Fitting a nanobody to a Fusobacterium IrrE N-terminal-like domain-containing protein

A glutamate stands on a helix of our target, an IrrE N-terminal-like domain-containing protein from Fusobacterium, and the starting nanobody's CDR1 and CDR2 loops converge on it. All structures and binding effects here are computed, and none has been measured.

Target: MKKMTNKRKKEILKLINDLHFEFGTKNPLRLCNGLGIDVVSANIEMKGLYTEVFSSKLIIIQNLLDDFAKLFVVGHELFHALEHDCEQVRFFRECTGFKTNIYEEEANFFATHLLEDCISFHQDEIADLEIAEELGKYLDI

Starting nanobody: QVQLVESGGALVQPGGSLRLSCAASGFTGRIHLMRWYRQAPGKEREWVAGMPSRDGSTSYEDSVKGRFTISRDDARNTVYLQMNSLKPEDTAVYYCNVIHSSSYWGQGTQVTVSS

Predicted complex (target, then binder):
Amino acid sequence: MKKMTNKRKKEILKLINDLHFEFGTKNPLRLCNGLGIDVVSANIEMKGLYTEVFSSKLIIIQNLLDDFAKLFVVGHELFHALEHDCEQVRFFRECTGFKTNIYEEEANFFATHLLEDCISFHQDEIADLEIAEELGKYLDI
Amino acid sequence: QVQLVESGGALVQPGGSLRLSCAASGFTGRIHLMRWYRQAPGKEREWVAGMPSRDGSTSYEDSVKGRFTISRDDARNTVYLQMNSLKPEDTAVYYCNVIHSSSYWGQGTQVTVSS
């Protein structure tokens, strides 16, 4: 299993800081708005995905996500939009089923640290067990 | 059409200098972040330097700090990477990256540091 290096973690934390300086916020919905990425809800099986349709940049999220899960998933997909080839990432997520997808680990790390200031405030409101588990990997909770 | 075109890659001796250019064209609106990445053969692409547009602050990967300088020329819509005190470890394809509405990448330019 390929692990995220400390160098890569520092790169991702730097990106969070750079976005904060540029847009004045760490809120992933406000970041998407500033970037011109549309966020829509739909009845889909996955929690979210980033895609480009014609000239439009789009994040689609599952319509049943709780408020915090929505922020986490938007942050996760935003990272794919900024750092990954979205076709390659979508293929790996659907095909591997697996312990080796570094791209998803990076996106989860980004989302977790993007939202770290508000996690303790929302911790008791997180209904999505998979997202709660991911937060536990990177935070002492 | 949105385009990033890198240039300036060359063969250079250890201790030498190069200046890479990244010409940006076709962007409507603000380029928010400007970054350089590099990829050595058989290795993953790694971040080298970055600069948010708003405050103009610069940041660097530890191994290049003090040797490399990112800068920009807004009139020409061009991003630069000045590379000094080059080492064989700096041998890589260097990629320009910008964040505008999403991430955009150039095709890369080859830098080879060899005696």
């Amino acid at each position: 299993m390929k692990k995220m290096t400390n160098k890569r973690k520092k790169e991702i934390l730097k990106l969070i800081n750079d976005l904060h300086f540029e847009f004045g916020t760490k809120n992933p919905l406000r970041l998407c708005n500033g970037l011109g990425i549309d966020v829509v809800s739909a009845n889909i099986e996955m929690k979210g995905l980033y895609t480009e349709v014609f000239s439009s940049k789009l994040i689609i999220i599952q319509n049943l996500l709780d408020d915090f899960a929505k922020l986490f998933v938007v942050g996760h997909e935003l990272f794919h939009a900024l750092e990954h080839d979205c076709e390659q990432v979508r293929f790996f997520r659907e095909c591997t089923g697996f312990k080796t997808n570094i791209y998803e680990e990076e996106a989860n790390f980004f989302a977790t640290h993007l939202l770290e200031d508000c996690i303790s405030f929302h911790q008791d409101e997180i209904a999505d067990l998979e997202i709660a588990e991911e937060l536990g990997k990177y935070l002492d909770i | 059409q949105v385009q990033l075109v890198e240039s300036g890659g060359a063969l250079v001796q250890p201790g030498g200098s190069l200046r890479l250019s990244c010409a940006a064209s076709g962007f409507t609106g603000r380029i928010h972040l400007m970054r350089w990445y590099r990829q050595a053969p058989g290795k993953e692409r790694e971040w080298v330097a970055g600069m948010p547009s708003r405050d103009g602050s610069t940041s660097y990967e530890d191994s290049v700090k003090g040797r490399f300088t990112i800068s920009r020329d807004d009139a020409r819509n061009t991003v630069y990477l000045q590379m000094n005190s080059l080492k064989p470890e700096d041998t890589a394809v260097y990629y320009c990256n910008v964040i505008h509405s999403s991430s955009y990448w150039g095709q890369g330019t080859q830098v080879t540091v060899s005696s």

That glutamate is Glu22, numbering sequentially along each chain without an antibody scheme. Every change is made to the incumbent, the best nanobody so far.

Problem. What happens if we change Pro52 to Asn in CDR2 and Ser103 to Phe in CDR3?

Solution. Predicted binding is weaker. Pro52 originally rests against target Asp18, and Ser103 hydrogen-bonds to the backbone of target Ala81 and Leu82. The new design cannot be placed reliably, so its contacts are unknown.

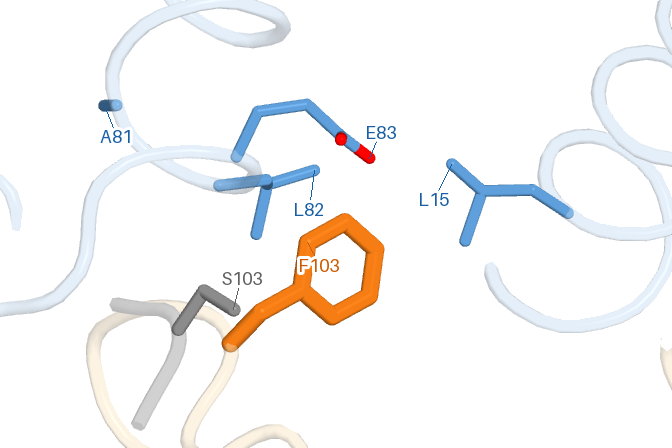
Ser103 to Phe near target Ala81 and Leu82, with the old side chain gray, the new orange and target residues blue. Dashes in these pictures mark polar contacts in a single prediction; the text follows the consensus of the predictions, so the two can differ.

Problem. How about Arg30 to Ser with His32 to Tyr, both in CDR1?

Solution. The calculation disfavors the pair. Arg30 forms a salt bridge with target Glu22, and His32 hydrogen-bonds to it. Serine cannot replace that charge, a plausible cost, though the new arrangement is uncertain.

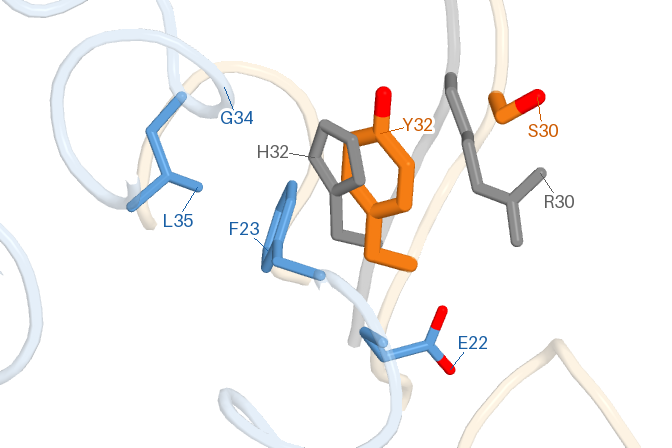
Arg30 to Ser and His32 to Tyr, with target Glu22 and Phe23.

Problem. What follows from Arg54 to Asn in CDR2 and Ser102 to Glu in CDR3?

Solution. A large predicted loss. Arg54 normally engages target Glu22, and Ser102 lies against target Lys57. No dependable model emerges, but a more negative binder may suit this acid-rich site poorly.

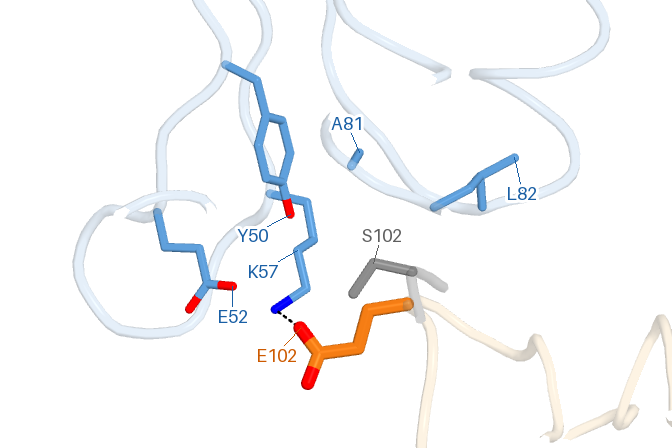
Ser102 to Glu, with target Glu52 and Lys57.

Problem. How does Leu33 to Tyr fare in CDR1?

Solution. It is predicted to destabilize the complex. Leucine sits against target Asp18 and Glu22. An aromatic ring may be too bulky there, although its placement is unresolved.

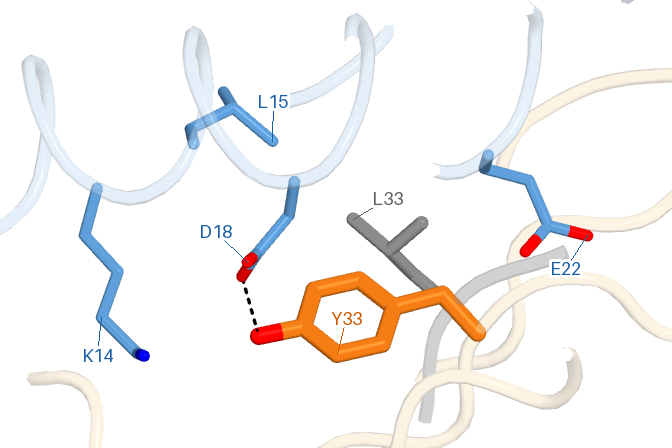
Leu33 to Tyr, with target Asp18 and Glu22.

Problem. And His32 to Phe alone?

Solution. Predicted binding is much weaker, with no trustworthy geometry. Histidine contacts target Phe23 while hydrogen-bonding to Glu22. Phenylalanine keeps a ring but cannot make that bond, suggesting that histidine's polar nitrogens matter.

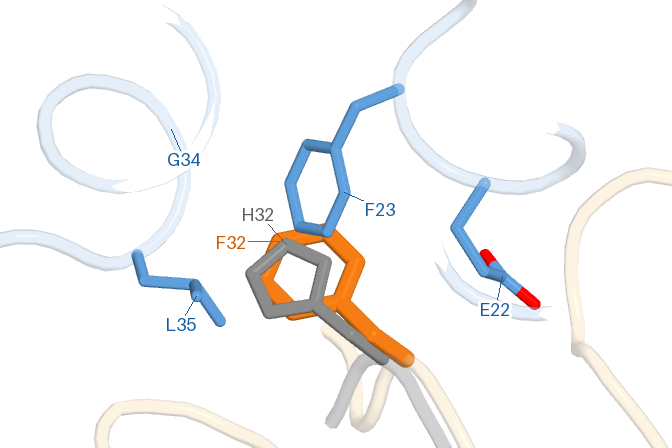
His32 to Phe, with target Glu22 and Phe23.

Problem. What do Ile99 to Leu and Ser102 to Gly do in CDR3?

Solution. Predicted binding is essentially unchanged, so the incumbent stays. Leucine retains isoleucine's contact with target Leu82, while position 102 trades target Lys57 for a backbone hydrogen bond with Leu35. The binder shifts, gaining contact with target Phe21 and losing some with Lys14, so the effects may cancel.

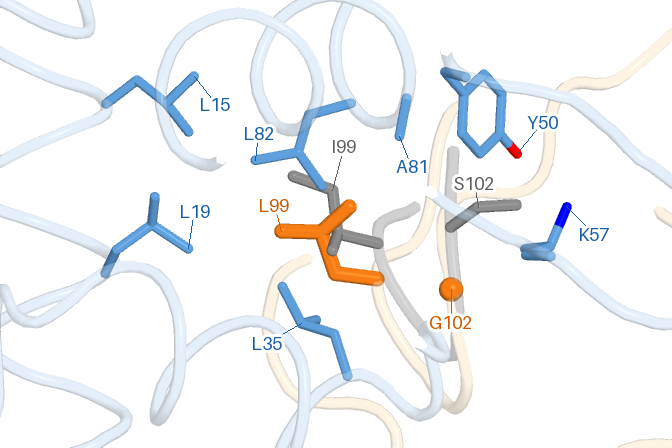
Ile99 to Leu and Ser102 to Gly, with target Leu35, Lys57 and Leu82.

Problem. What would you expect from His32 to Met with Pro52 to Ala?

Solution. The predicted effect is strongly negative. Methionine lacks the group that bonds to target Glu22, and alanine offers Asp18 less surface than proline. Either could matter, and the model is too uncertain to say.

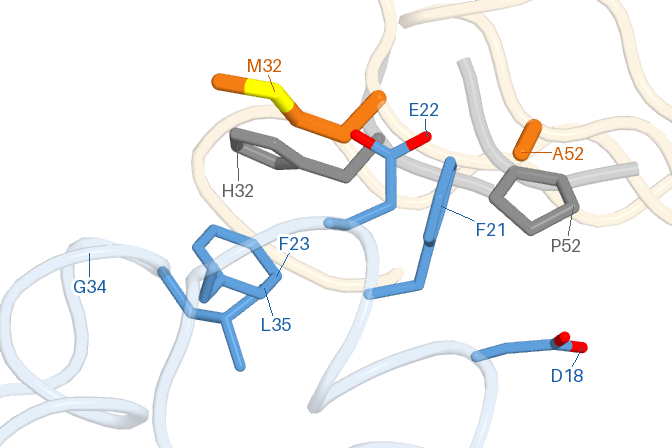
His32 to Met and Pro52 to Ala, with target Asp18, Glu22 and Phe23.

Problem. What about Arg35 to Tyr in CDR1?

Solution. The predicted effect is neutral, and the change is not kept. A salt bridge with target Glu83 gives way to packing and a hydrogen bond with Asp18, apparently an even trade.

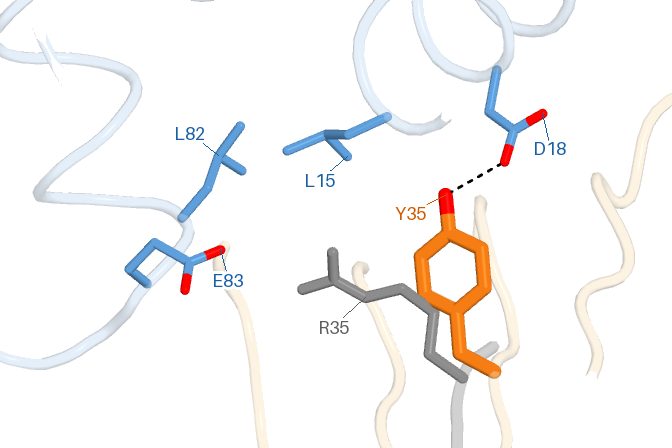
Arg35 to Tyr, with target Asp18 and Glu83.

Problem. Where do Leu33 to Ile and, in CDR3, His100 to Tyr take us?

Solution. To a predicted gain and a new incumbent. Ile33 keeps contact with target Asp18 and exchanges Glu22 for Leu19, a natural partner for a hydrocarbon side chain. Position 100 only grazes target Leu35 before and after. The contacts point toward isoleucine, but neither change is tested alone.

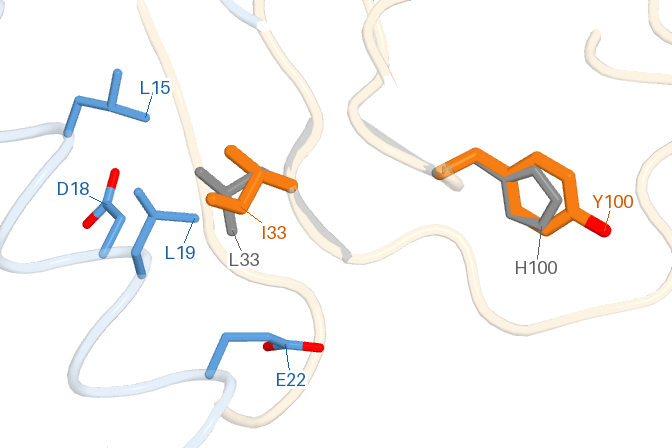
Leu33 to Ile and His100 to Tyr, with target Asp18, Leu19 and Glu22.

Problem. What does Pro52 to Val do?

Solution. It is predicted to stabilize the complex and is carried forward. Proline meets only target Asp18, whereas valine also reaches Phe21 and Glu22. This broader fit along the helix seems to outweigh a lost hydrogen bond from binder Arg54 to the backbone of target Glu22.

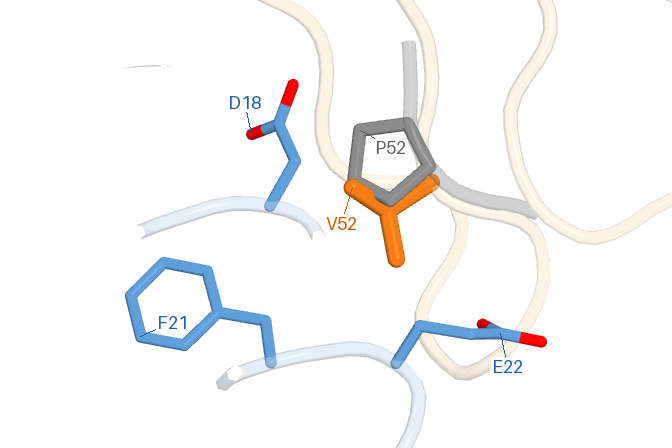
Pro52 to Val, with target Asp18, Phe21 and Glu22.

Problem. How do Ser59 to Tyr in CDR2 and Ser102 to Trp compare with the incumbent?

Solution. They are strongly disfavored by the calculation. Ser59 hydrogen-bonds to target Lys14, while tyrosine merely brushes Asp18. Tryptophan keeps target Lys57 and adds Tyr50, but binder Ser101 loses its contact with that lysine. The added surface apparently fails to repay the losses.

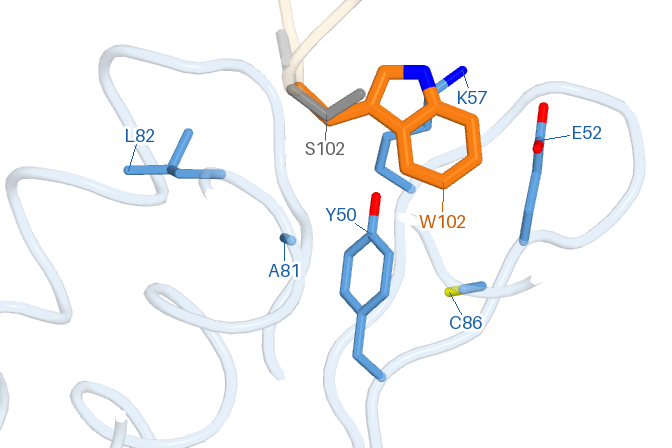
Ser102 to Trp, with target Tyr50 and Lys57.

Problem. What if Arg35 to Tyr joins the CDR3 changes Ile99 to Tyr, Ser101 to Thr and Ser103 to Gly?

Solution. Predicted binding is stronger, and this design becomes the incumbent. Position 35 again leaves target Glu83 for Asp18, but now Tyr99 hydrogen-bonds to Glu83, keeping contact with target Leu82 and adding Leu15. Thr101 stays against target Lys57, and Gly103 bonds backbone to backbone with Leu82.

Framework salt bridges to target Lys2 and Lys7 disappear. The tyrosines may complement each other, one taking up the acid the other abandons, though no single change can claim the credit.

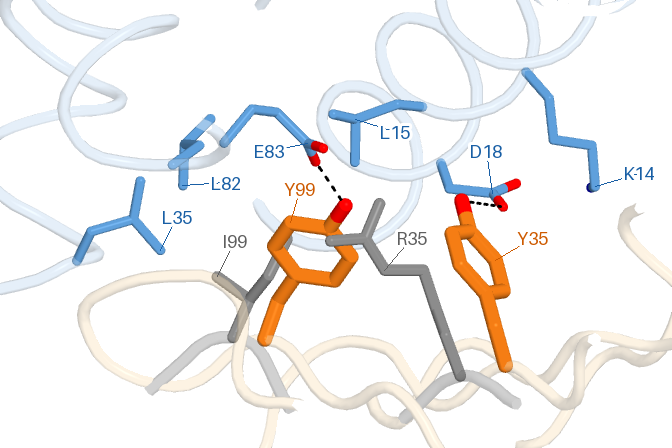
Arg35 to Tyr and Ile99 to Tyr, with target Leu15, Asp18, Leu82 and Glu83.

Problem. What comes of Thr101 to Ser with Tyr104 to Leu in CDR3?

Solution. A predicted loss. Serine, lacking threonine's methyl group, scarcely reaches target Lys57, and position 104 remains marginal, skimming target Asp85 instead of Lys57. Binder Ser102 also releases Lys57, and Arg30 loses its bridge to target Glu22, which may outweigh new framework contacts.

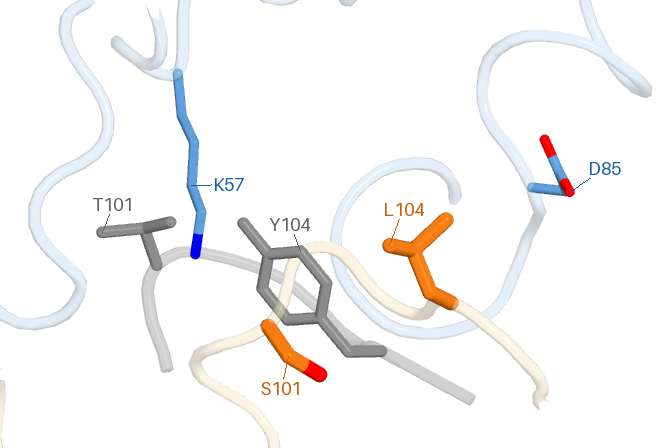
Thr101 to Ser and Tyr104 to Leu, with target Lys57 and Asp85 and the old binder overlaid on the new pose.

Problem. What about pairing Ser59 to Tyr with Ser102 to Gly?

Solution. The pair is predicted to destabilize the complex. Tyrosine forfeits the hydrogen bond to target Lys14, and glycine, having no side chain, keeps only a glancing contact with Lys57. Both may contribute.

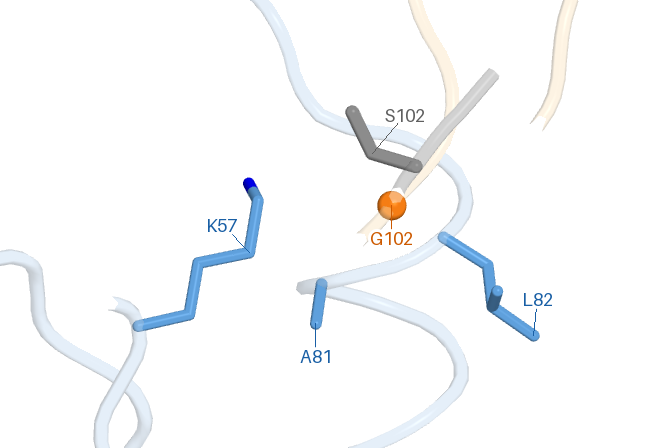
Ser102 to Gly, with target Lys57, Ala81 and Leu82.

Problem. And Ser59 to Tyr by itself?

Solution. Predicted binding is weaker. Tyrosine hydrogen-bonds to target Asp18 in place of serine's bond to Lys14. With the change isolated, we can infer that the short side chain positions its hydroxyl more usefully.

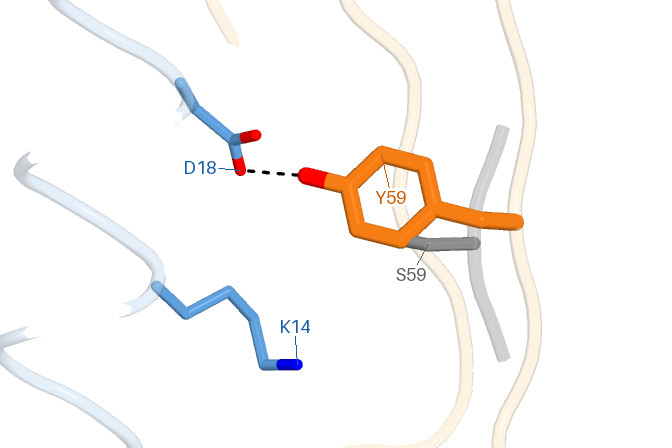
Ser59 to Tyr, with target Lys14 and Asp18.

Problem. How do Arg30 to Lys, Ser57 to Tyr in CDR2, Tyr99 to Phe and Thr101 to Arg fare together?

Solution. The predicted effect is negative. Lys30 fails to keep the salt bridge with target Glu22, and Phe99 retains target Leu15 and Leu82 but has no hydroxyl for Glu83. Position 57 of the binder stays peripheral. Arg101 adds a hydrogen bond to the backbone of target Gly36, seemingly too little compensation.

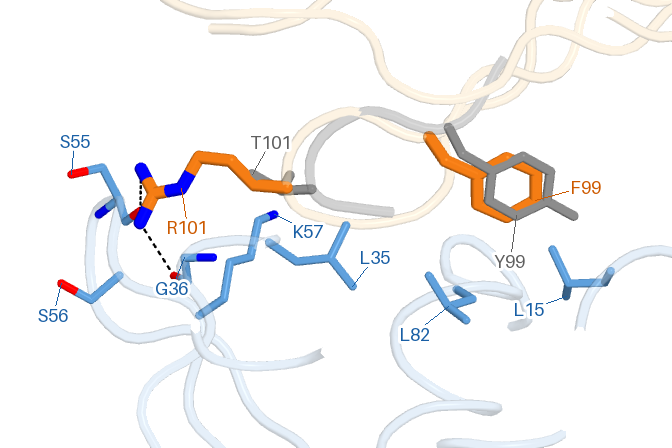
Tyr99 to Phe and Thr101 to Arg, with target Leu15, Gly36, Lys57 and Leu82.

The best design carries Leu33 to Ile, Arg35 to Tyr, Pro52 to Val, Ile99 to Tyr, His100 to Tyr, Ser101 to Thr and Ser103 to Gly. Its predicted binding is far stronger than the starting nanobody's, and its interface is modelled with confidence.

Final nanobody: QVQLVESGGALVQPGGSLRLSCAASGFTGRIHIMYWYRQAPGKEREWVAGMVSRDGSTSYEDSVKGRFTISRDDARNTVYLQMNSLKPEDTAVYYCNVYYTSGYWGQGTQVTVSS

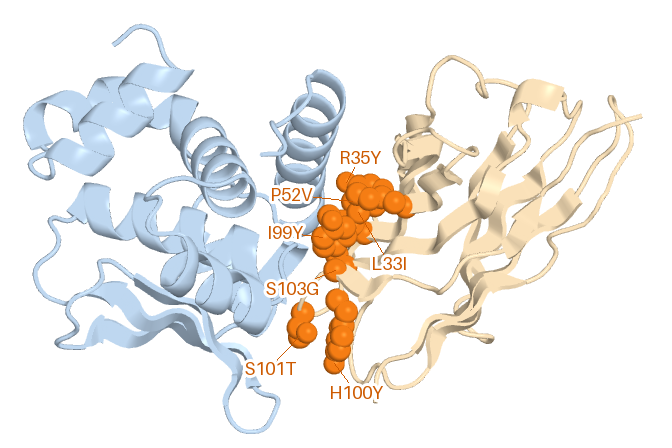
The final complex, with the target pale blue, the binder pale orange and changed side chains as orange spheres.

So what does this target want? The predictions favor polar partners for its Glu22: binder Arg30, His32 and the backbone of Ser53 and Arg54. Nearby they favor compact, branched hydrophobic side chains, with Ile33 against target Leu19 and Val52 against Phe21. Tyrosines at binder positions 35 and 99, favored as part of a group, combine packing with hydrogen bonds to target Asp18 and Glu83. Small residues complete the modelled interface, with Ser59 at target Lys14, Thr101 and Ser102 at Lys57, and Gly103 at Leu82.

The calculation disfavors phenylalanine at binder position 32 and tyrosine at 33 or 59. Replacing Arg30 or Arg54, or putting large side chains at 102 or 103, also looks risky, though that evidence comes only from combined changes.